The target is an archaeal protein of the carboxymuconolactone decarboxylase family, and the sequence used here may represent one domain of it. The site lay mostly along helices in the first half of the chain, where exposed leucines were bordered by a cluster of acidic side chains.

Target sequence: MIALALRRLVKQIFESLDESVKDIIDEMRESYGRVPFIADSIAKHKPELLVLDALSTLLTLRKPTVLSPKVAELVAISAAVALGCEHCTDFHIEAALREGASIEEVFDTILIAGLISRSARLAVGLRVLERVTSRIRRRRRREQH

The starting design was a three-helix minibinder of 77 residues: SSPRMKRLFLRFARAAAKVAEEVPDDGDSELDRLIVKHAKPVAKAGKAVEKKDTDENMEKLDRAIVPLVQTLQAALA

Predicted starting complex, target first:
């Protein structure tokens, strides 16, 4: 990293890194009952990124600007389901339930994610079908001329 | 929110304050200019929380941190 401000900020994070990592890990254990695999892996390999990821997660999911934390976690479930991340889905279902979501709200969220995912996959498949059939039609026209 | 997360935010704000003090805001690097630009409000909000720990001051700190963190994550990605 060449940028002076970036390098200086990373250095300052390193000076309190052990304290910050401990606080993050303890908060995750208290809040979720466990430490996510991704957090353990990041803490081992690049703990300064754990600090930045934790701040981003907290501010996005735990302190959203307008959404309630419950709704923010339901949105996270939807994204996790659409991406096909089983671990992310498991984690955010637990987080949503802790924030007061009902099982029914979680179920509806999963259904919505599936519905939108279906549409996205169909659009890809149907675009490719059109591309291939157009290519075949052009090839056949050239062969006839 | 939790005392642990408040400590985390304040440590980050103190780091931002040192960057804002030590790095010129008129350098050639666009990334450095963005980091300093977003670090200044974080530093100010962090000092306000340290002077008077209110929900209002914590909310200002929380909001100020977002653009700085987003800038750093983009740079480190």
């Amino acid at each position: 990293m060449i940028a002076l401000a970036l390098r200086r900020l990373v250095k300052q994070i390193f000076e309190s890194l052990d304290e910050s990592v401990k606080d993050i890990i303890d908060e995750m254990r208290e809040s979720y009952g466990r430490v996510p695999f991704i957090a353990d892996s990041i803490a081992k390999h690049k703990p300064e990124l754990l600090v930045l990821d934790a701040l981003s997660t907290l501010l996005t999911l735990r302190k959203p600007t307008v959404l309630s934390p419950k709704v923010a976690e339901l949105v996270a479930i939807s994204a996790a389901v659409a991406l096909g991340c089983e671990h992310c889905t498991d984690f955010h279902i637990e987080a949503a339930l802790r924030e007061g979501a009902s099982i029914e709200e979680v179920f509806d969220t999963i259904l919505i994610a599936g519905l939108i995912s279906r549409s996205a996959r169909l659009a890809v498949g149907l675009r490719v079908l059109e591309r291939v059939t157009s290519r075949i039609r052009r090839r056949r026209r050239r062969e006839q001329h | 929110s939790s005392p642990r997360m408040k400590r985390l935010f304040l440590r980050f704000a103190r780091a931002a304050a040192k960057v804002a003090e030590e790095v010129p805001d008129d350098g050639d690097s666009e990334l450095d200019r963005l980091i300093v630009k977003h670090a200044k409000p974080v530093a100010k909000a962090g000092k306000a929380v340290e002077k008077k720990d209110t929900d209002e001051n914590m909310e200002k700190l929380d909001r100020a941190i977002v653009p700085l963190v987003q800038t750093l994550q983009a740079a480190l990605a």

All structures and binding effects described here were inferred by computation, and none was measured. Each step edited the best design so far, called the template.

The first step combined E22R and A75W, and the variant drew level with the template in the prediction. Binder Glu22, in helix 1, had formed a salt bridge with target Arg8, whereas arginine lay against target Leu6 and Leu9. In helix 3, Ala75 had only grazed target Leu6, while tryptophan reached target Arg7 and Val10. The binder also shifted its pose, and new packing may have offset the lost charge pair. Neither edit was kept.

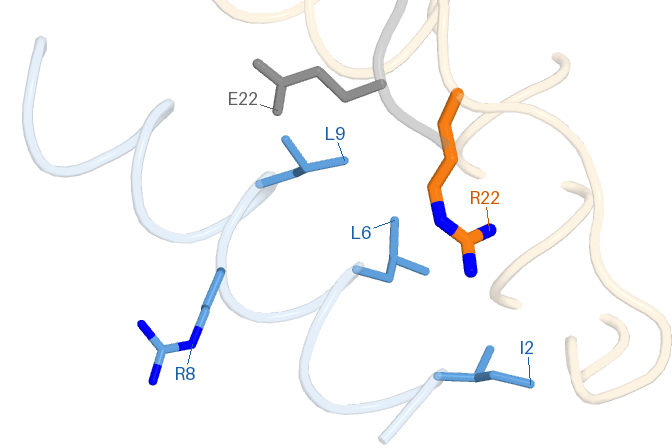
E22R is shown with target Ile2, Leu6, Arg8 and Leu9, the old side chain in gray, the new in orange and the target residues in blue. Each close-up shows one of several predicted models, with close polar atoms joined by dashes; only those that persist from model to model count as bonds in the text.

G27Q with V36L outperformed the template in silico. The new loop glutamine only brushed target Leu4, but leucine in helix 2 settled against target Ala5, which Val36 had scarcely reached. Binder Asp32 gained a hydrogen bond to the backbone of target Leu6, and binder Leu68 met target Leu9. A closer fit around the target's N-terminus was a plausible cause, though neither edit was tested alone. Both were carried forward.

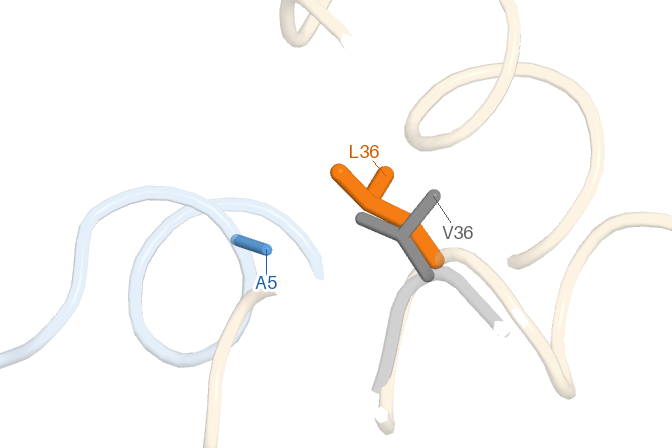
V36L is shown beside target Ala5.

V66L, in helix 3, was predicted to be advantageous. Both valine and leucine rested on target Leu59, and nearby binder Val69 added a contact with target Leu52. The longer aliphatic side chain probably seated the helix better on this leucine-rich surface. The edit joined the template.

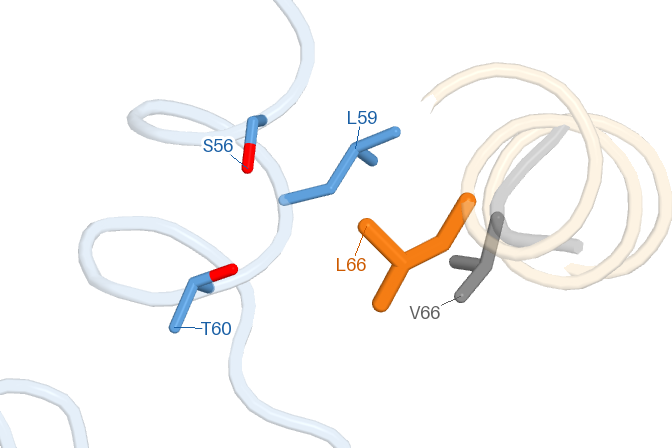
V66L is shown with target Ser56, Leu59 and Thr60.

The next step, R4Y with I35F, came out behind in the prediction. Binder Arg4, in helix 1, had lain along target Asp23 and Asp26 and formed salt bridges with Glu27 and Glu30. Tyrosine touched the same acids without pairing their charges. In helix 2, phenylalanine contacted target Leu6 and Leu9, where Ile35 had covered Ala5 and Leu6. Either change could have been responsible, and both were dropped.

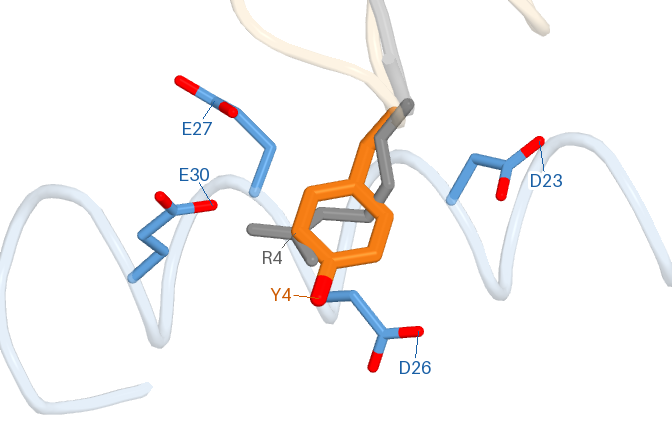
R4Y is shown with target Asp23, Asp26, Glu27 and Glu30.

R4N with R11W underperformed in silico and was discarded. Asparagine hardly reached the acidic cluster. Further along helix 1, binder Arg11 had made a hydrogen bond to target Ser20 and a salt bridge with Asp23. Tryptophan exchanged these for contacts with target Ile13 and Val51 and a hydrogen bond to Ser16. The added nonpolar contact apparently did not repay the polar interactions lost across the two positions.

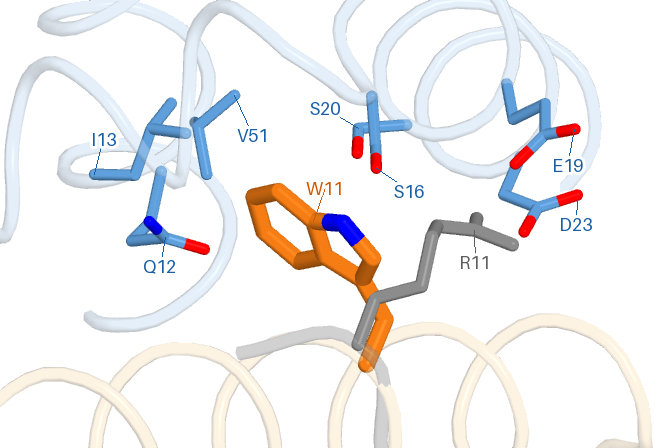
R11W is shown with target Ile13, Ser16, Ser20, Asp23 and Val51.

Together, R7Y and D32Y were predicted to be damaging. Binder Arg7, in helix 1, had paired with target Asp23, and its replacement found no lasting partner. Binder Asp32, in helix 2, had hydrogen-bonded to the target backbone from Ala3 through Leu6, whereas tyrosine retained only the bond to Leu6. Backbone NH groups are exposed where a helix begins, so a small carboxylate suits such a place. Both losses may have mattered, and the template stood.

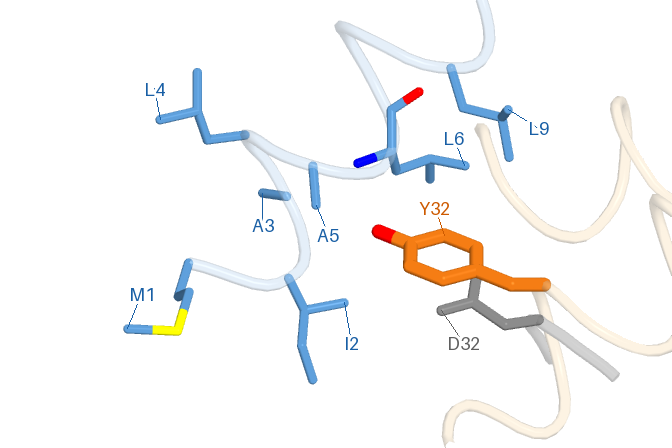
D32Y is shown with target Met1 through Leu6 and Leu9.

D32E with L76F fell behind the template in the prediction and was set aside. Glutamate preserved the charge of binder Asp32 but lost its backbone hydrogen bonds, only skimming target Ala5. In helix 3, phenylalanine met target Val10 and Leu52 instead of Leu6 and Leu49. The contacts suggested that capping the target helix depended on side-chain length as well as charge, although L76F could have shared in the cost.

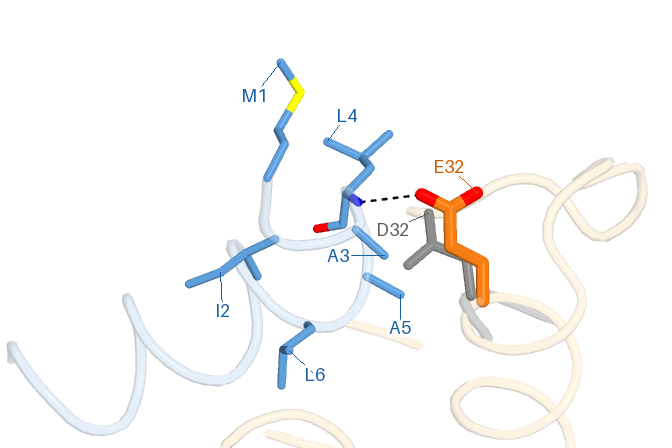
D32E is shown with target Met1 through Leu6.

A48E was predicted to be tolerated, with no clear gain. Neither alanine nor glutamate at this helix 2 position made a persistent contact with the target, consistent with a site outside the interface. The edit was not retained.

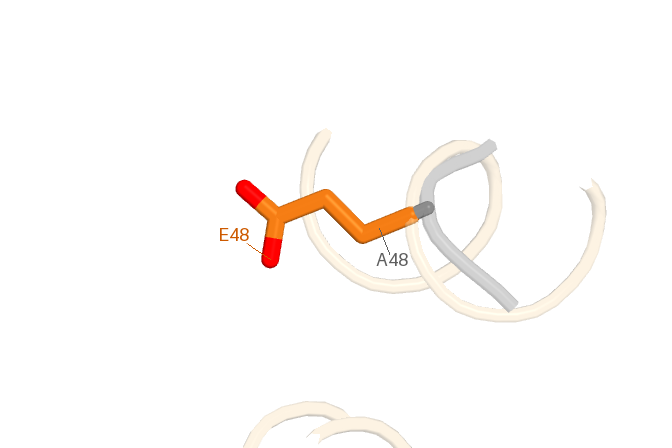
A48E is shown with no target residue near enough to draw.

V23L, in the loop after helix 1, matched the template in silico and was not adopted. Leucine touched target Leu4, Ala5 and Arg8 just as valine had, so the extra carbon found no new partner.

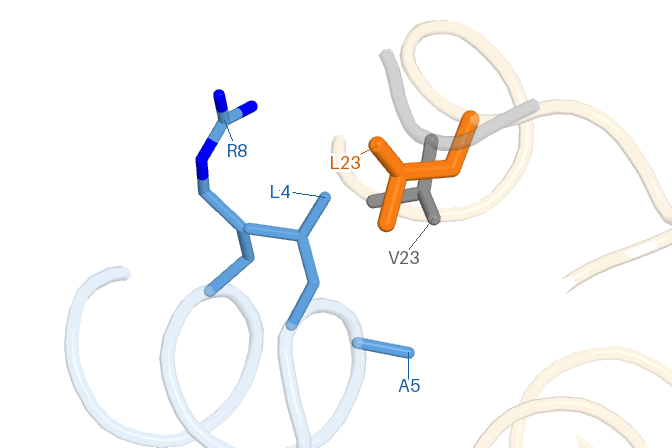
V23L is shown with target Leu4, Ala5 and Arg8.

T54S left the prediction essentially unchanged. In the loop between binder helices 2 and 3, neither small hydroxyl-bearing residue engaged the target consistently. The template kept its threonine.

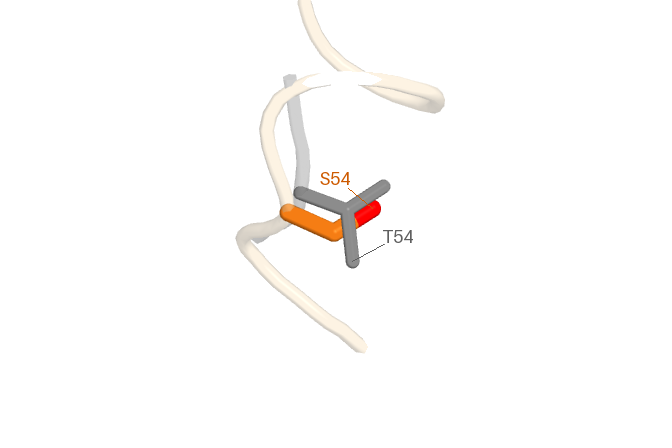
T54S is shown with no target residue within drawing range.

V23S underperformed the template in silico and was rejected. Serine hydrogen-bonded to target Arg8 but gave up valine's packing against Leu4, Ala5 and Arg8. The salt bridge from binder Glu22 to target Arg8 also disappeared, as did the contact of binder Leu76 with target Leu49. Since leucine had been tolerated, this loop position appeared to need nonpolar bulk more than a hydrogen bond.

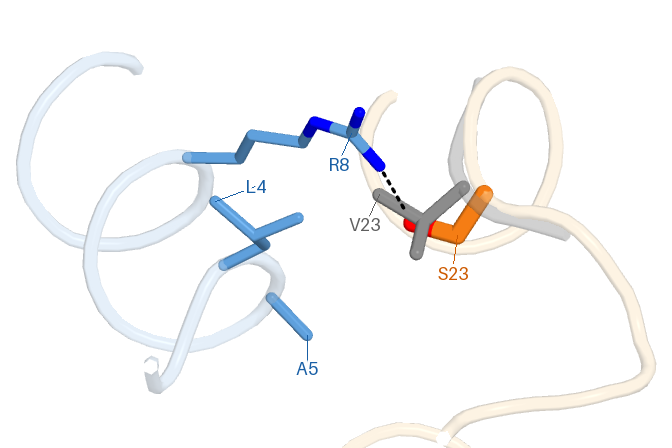
V23S is shown with target Leu4, Ala5 and Arg8.

R4S came out ahead in the prediction and became part of the template. Serine relinquished arginine's salt bridges but still touched target Asp23 and hydrogen-bonded to Glu27. Binder Met5, Arg7 and Arg11 gained packing against target Lys63, Asp23 and Ser20, respectively, so the smaller residue may have let helix 1 settle closer. The salt bridges of Arg4 were thus dispensable, which cast suspicion on I35F and R11W in the earlier pairs without clearing R4Y or R4N.

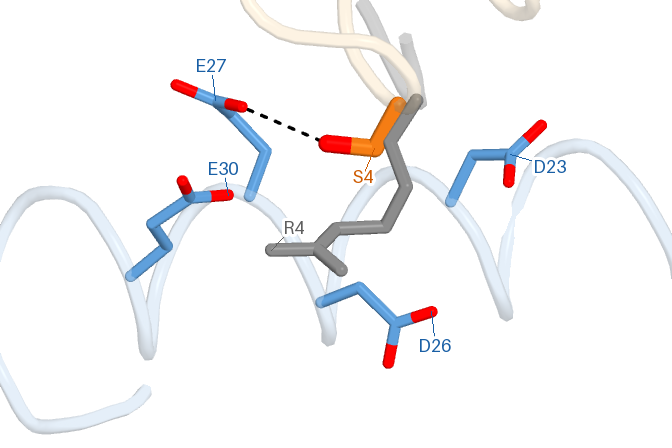
R4S is shown with target Asp23, Asp26, Glu27 and Glu30.

R11Y with K18N, both in helix 1, was predicted to be severely damaging. Tyrosine hydrogen-bonded to the backbone of target Gln12 and Ser16 and touched Ile13, but the salt bridge to Asp23 was gone. Asparagine hydrogen-bonded to target Gln12, against which lysine had rested. Binder Ser4 also lost its bond to target Glu27, and binder Met5 and Arg7 lost their new packing. Arg11 may have been holding this part of the helix in place, though its role was not isolated. Neither edit went forward.

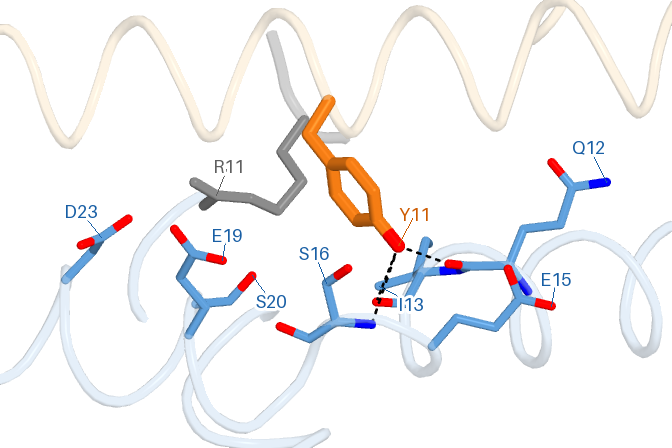
R11Y is shown with target Gln12, Ile13, Ser16, Glu19, Ser20 and Asp23.

S4K with F9E outperformed the template in silico, and both edits were kept. Lysine stretched along target Asp23, Asp26 and Glu27, trading serine's hydrogen bond for a salt bridge with Glu30. Binder Phe9, in helix 1, had covered target Leu55, Leu58 and Leu59. Glutamate kept only Leu58 but formed a salt bridge with target Lys63. The neighbouring contacts gained with R4S were lost. Matching charges at two places plausibly outweighed the reduced packing, but the credit could not be divided between the edits.

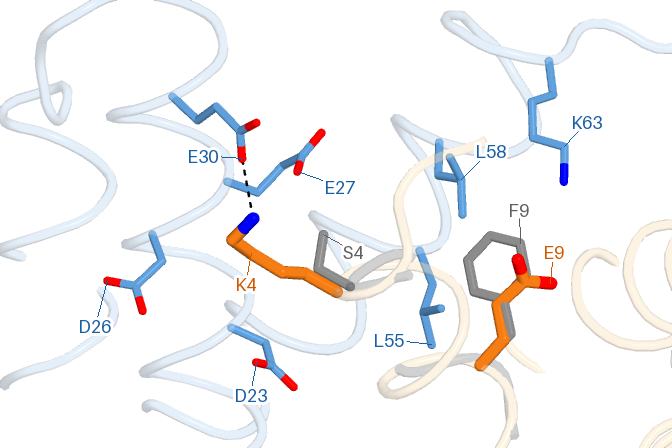
S4K and F9E are shown with target Asp23, Asp26, Glu27, Glu30, Leu55, Leu58 and Lys63.

F12S with A15I came out behind in the prediction. Binder Phe12, midway along helix 1, had spanned target Ile13 and Leu55, whereas serine made only glancing contact with Leu55. Isoleucine kept alanine's contact with target Gln12 and added Ile13, while binder Leu76 parted from target Leu6. Bulk added one turn away seemingly could not stand in for the aromatic ring. The template was unchanged.

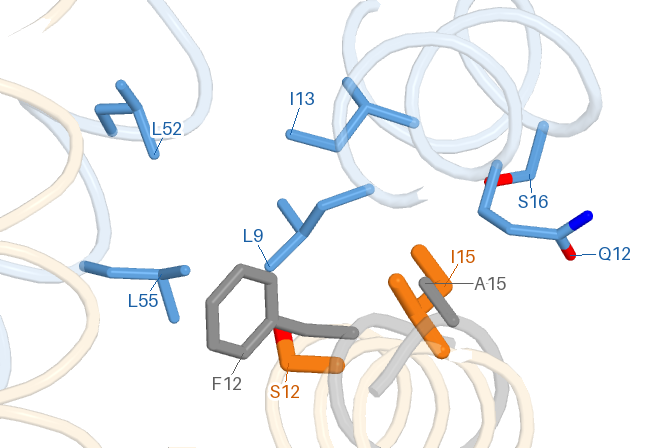
F12S and A15I are shown with target Leu9, Gln12, Ile13, Ser16, Leu52 and Leu55.

R11L with F12N underperformed by a wide margin in silico and was discarded. Leucine touched only target Ser16, losing arginine's interactions with Glu19, Ser20 and Asp23. Asparagine placed a polar amide against target Leu55 and no longer reached Ile13, and binder Lys4 lost contact with target Glu27. Removing a charged anchor and its hydrophobic neighbour at once probably explained the size of the setback.

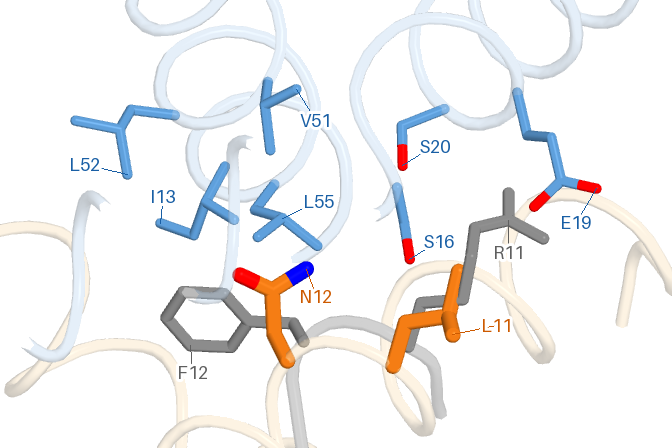
R11L and F12N are shown with target Ile13, Ser16, Glu19, Ser20 and Leu55.

The best design overall differed from the start by R4K, F9E, G27Q, V36L and V66L. It came out far ahead of the start in the prediction, and its interface was modelled with confidence.

Final sequence: SSPKMKRLELRFARAAAKVAEEVPDDQDSELDRLILKHAKPVAKAGKAVEKKDTDENMEKLDRAILPLVQTLQAALA

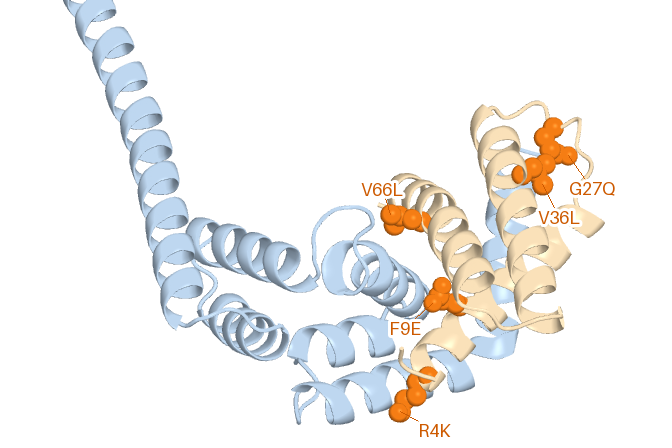
The final complex is shown with the target in pale blue, the binder in pale orange and the side chains that differ from the start as orange spheres.

Against this target, the predictions favored a hydrophobic centre with well-placed polar groups around it. In the centre, binder Phe12 spanned target Ile13 and Leu55, and leucine served better than valine at binder position 66, against target Leu59. Near the target's N-terminus, they favored a short carboxylate, binder Asp32, on the exposed backbone, valine or leucine at binder position 23, and Leu36 as tested together with Gln27. Facing the acidic cluster, binder Arg7 and Arg11 paired with target Asp23. Binder position 4 accepted serine, or lysine in combination with Glu9, which faced target Lys63. The edits at binder positions 48 and 54, away from the interface, offered nothing.

The predictions argued directly against serine at binder position 23. On the less certain evidence of paired edits, they also argued against lengthening or enlarging Asp32, replacing Phe12 with a small polar residue and, above all, exchanging Arg11 for an uncharged side chain.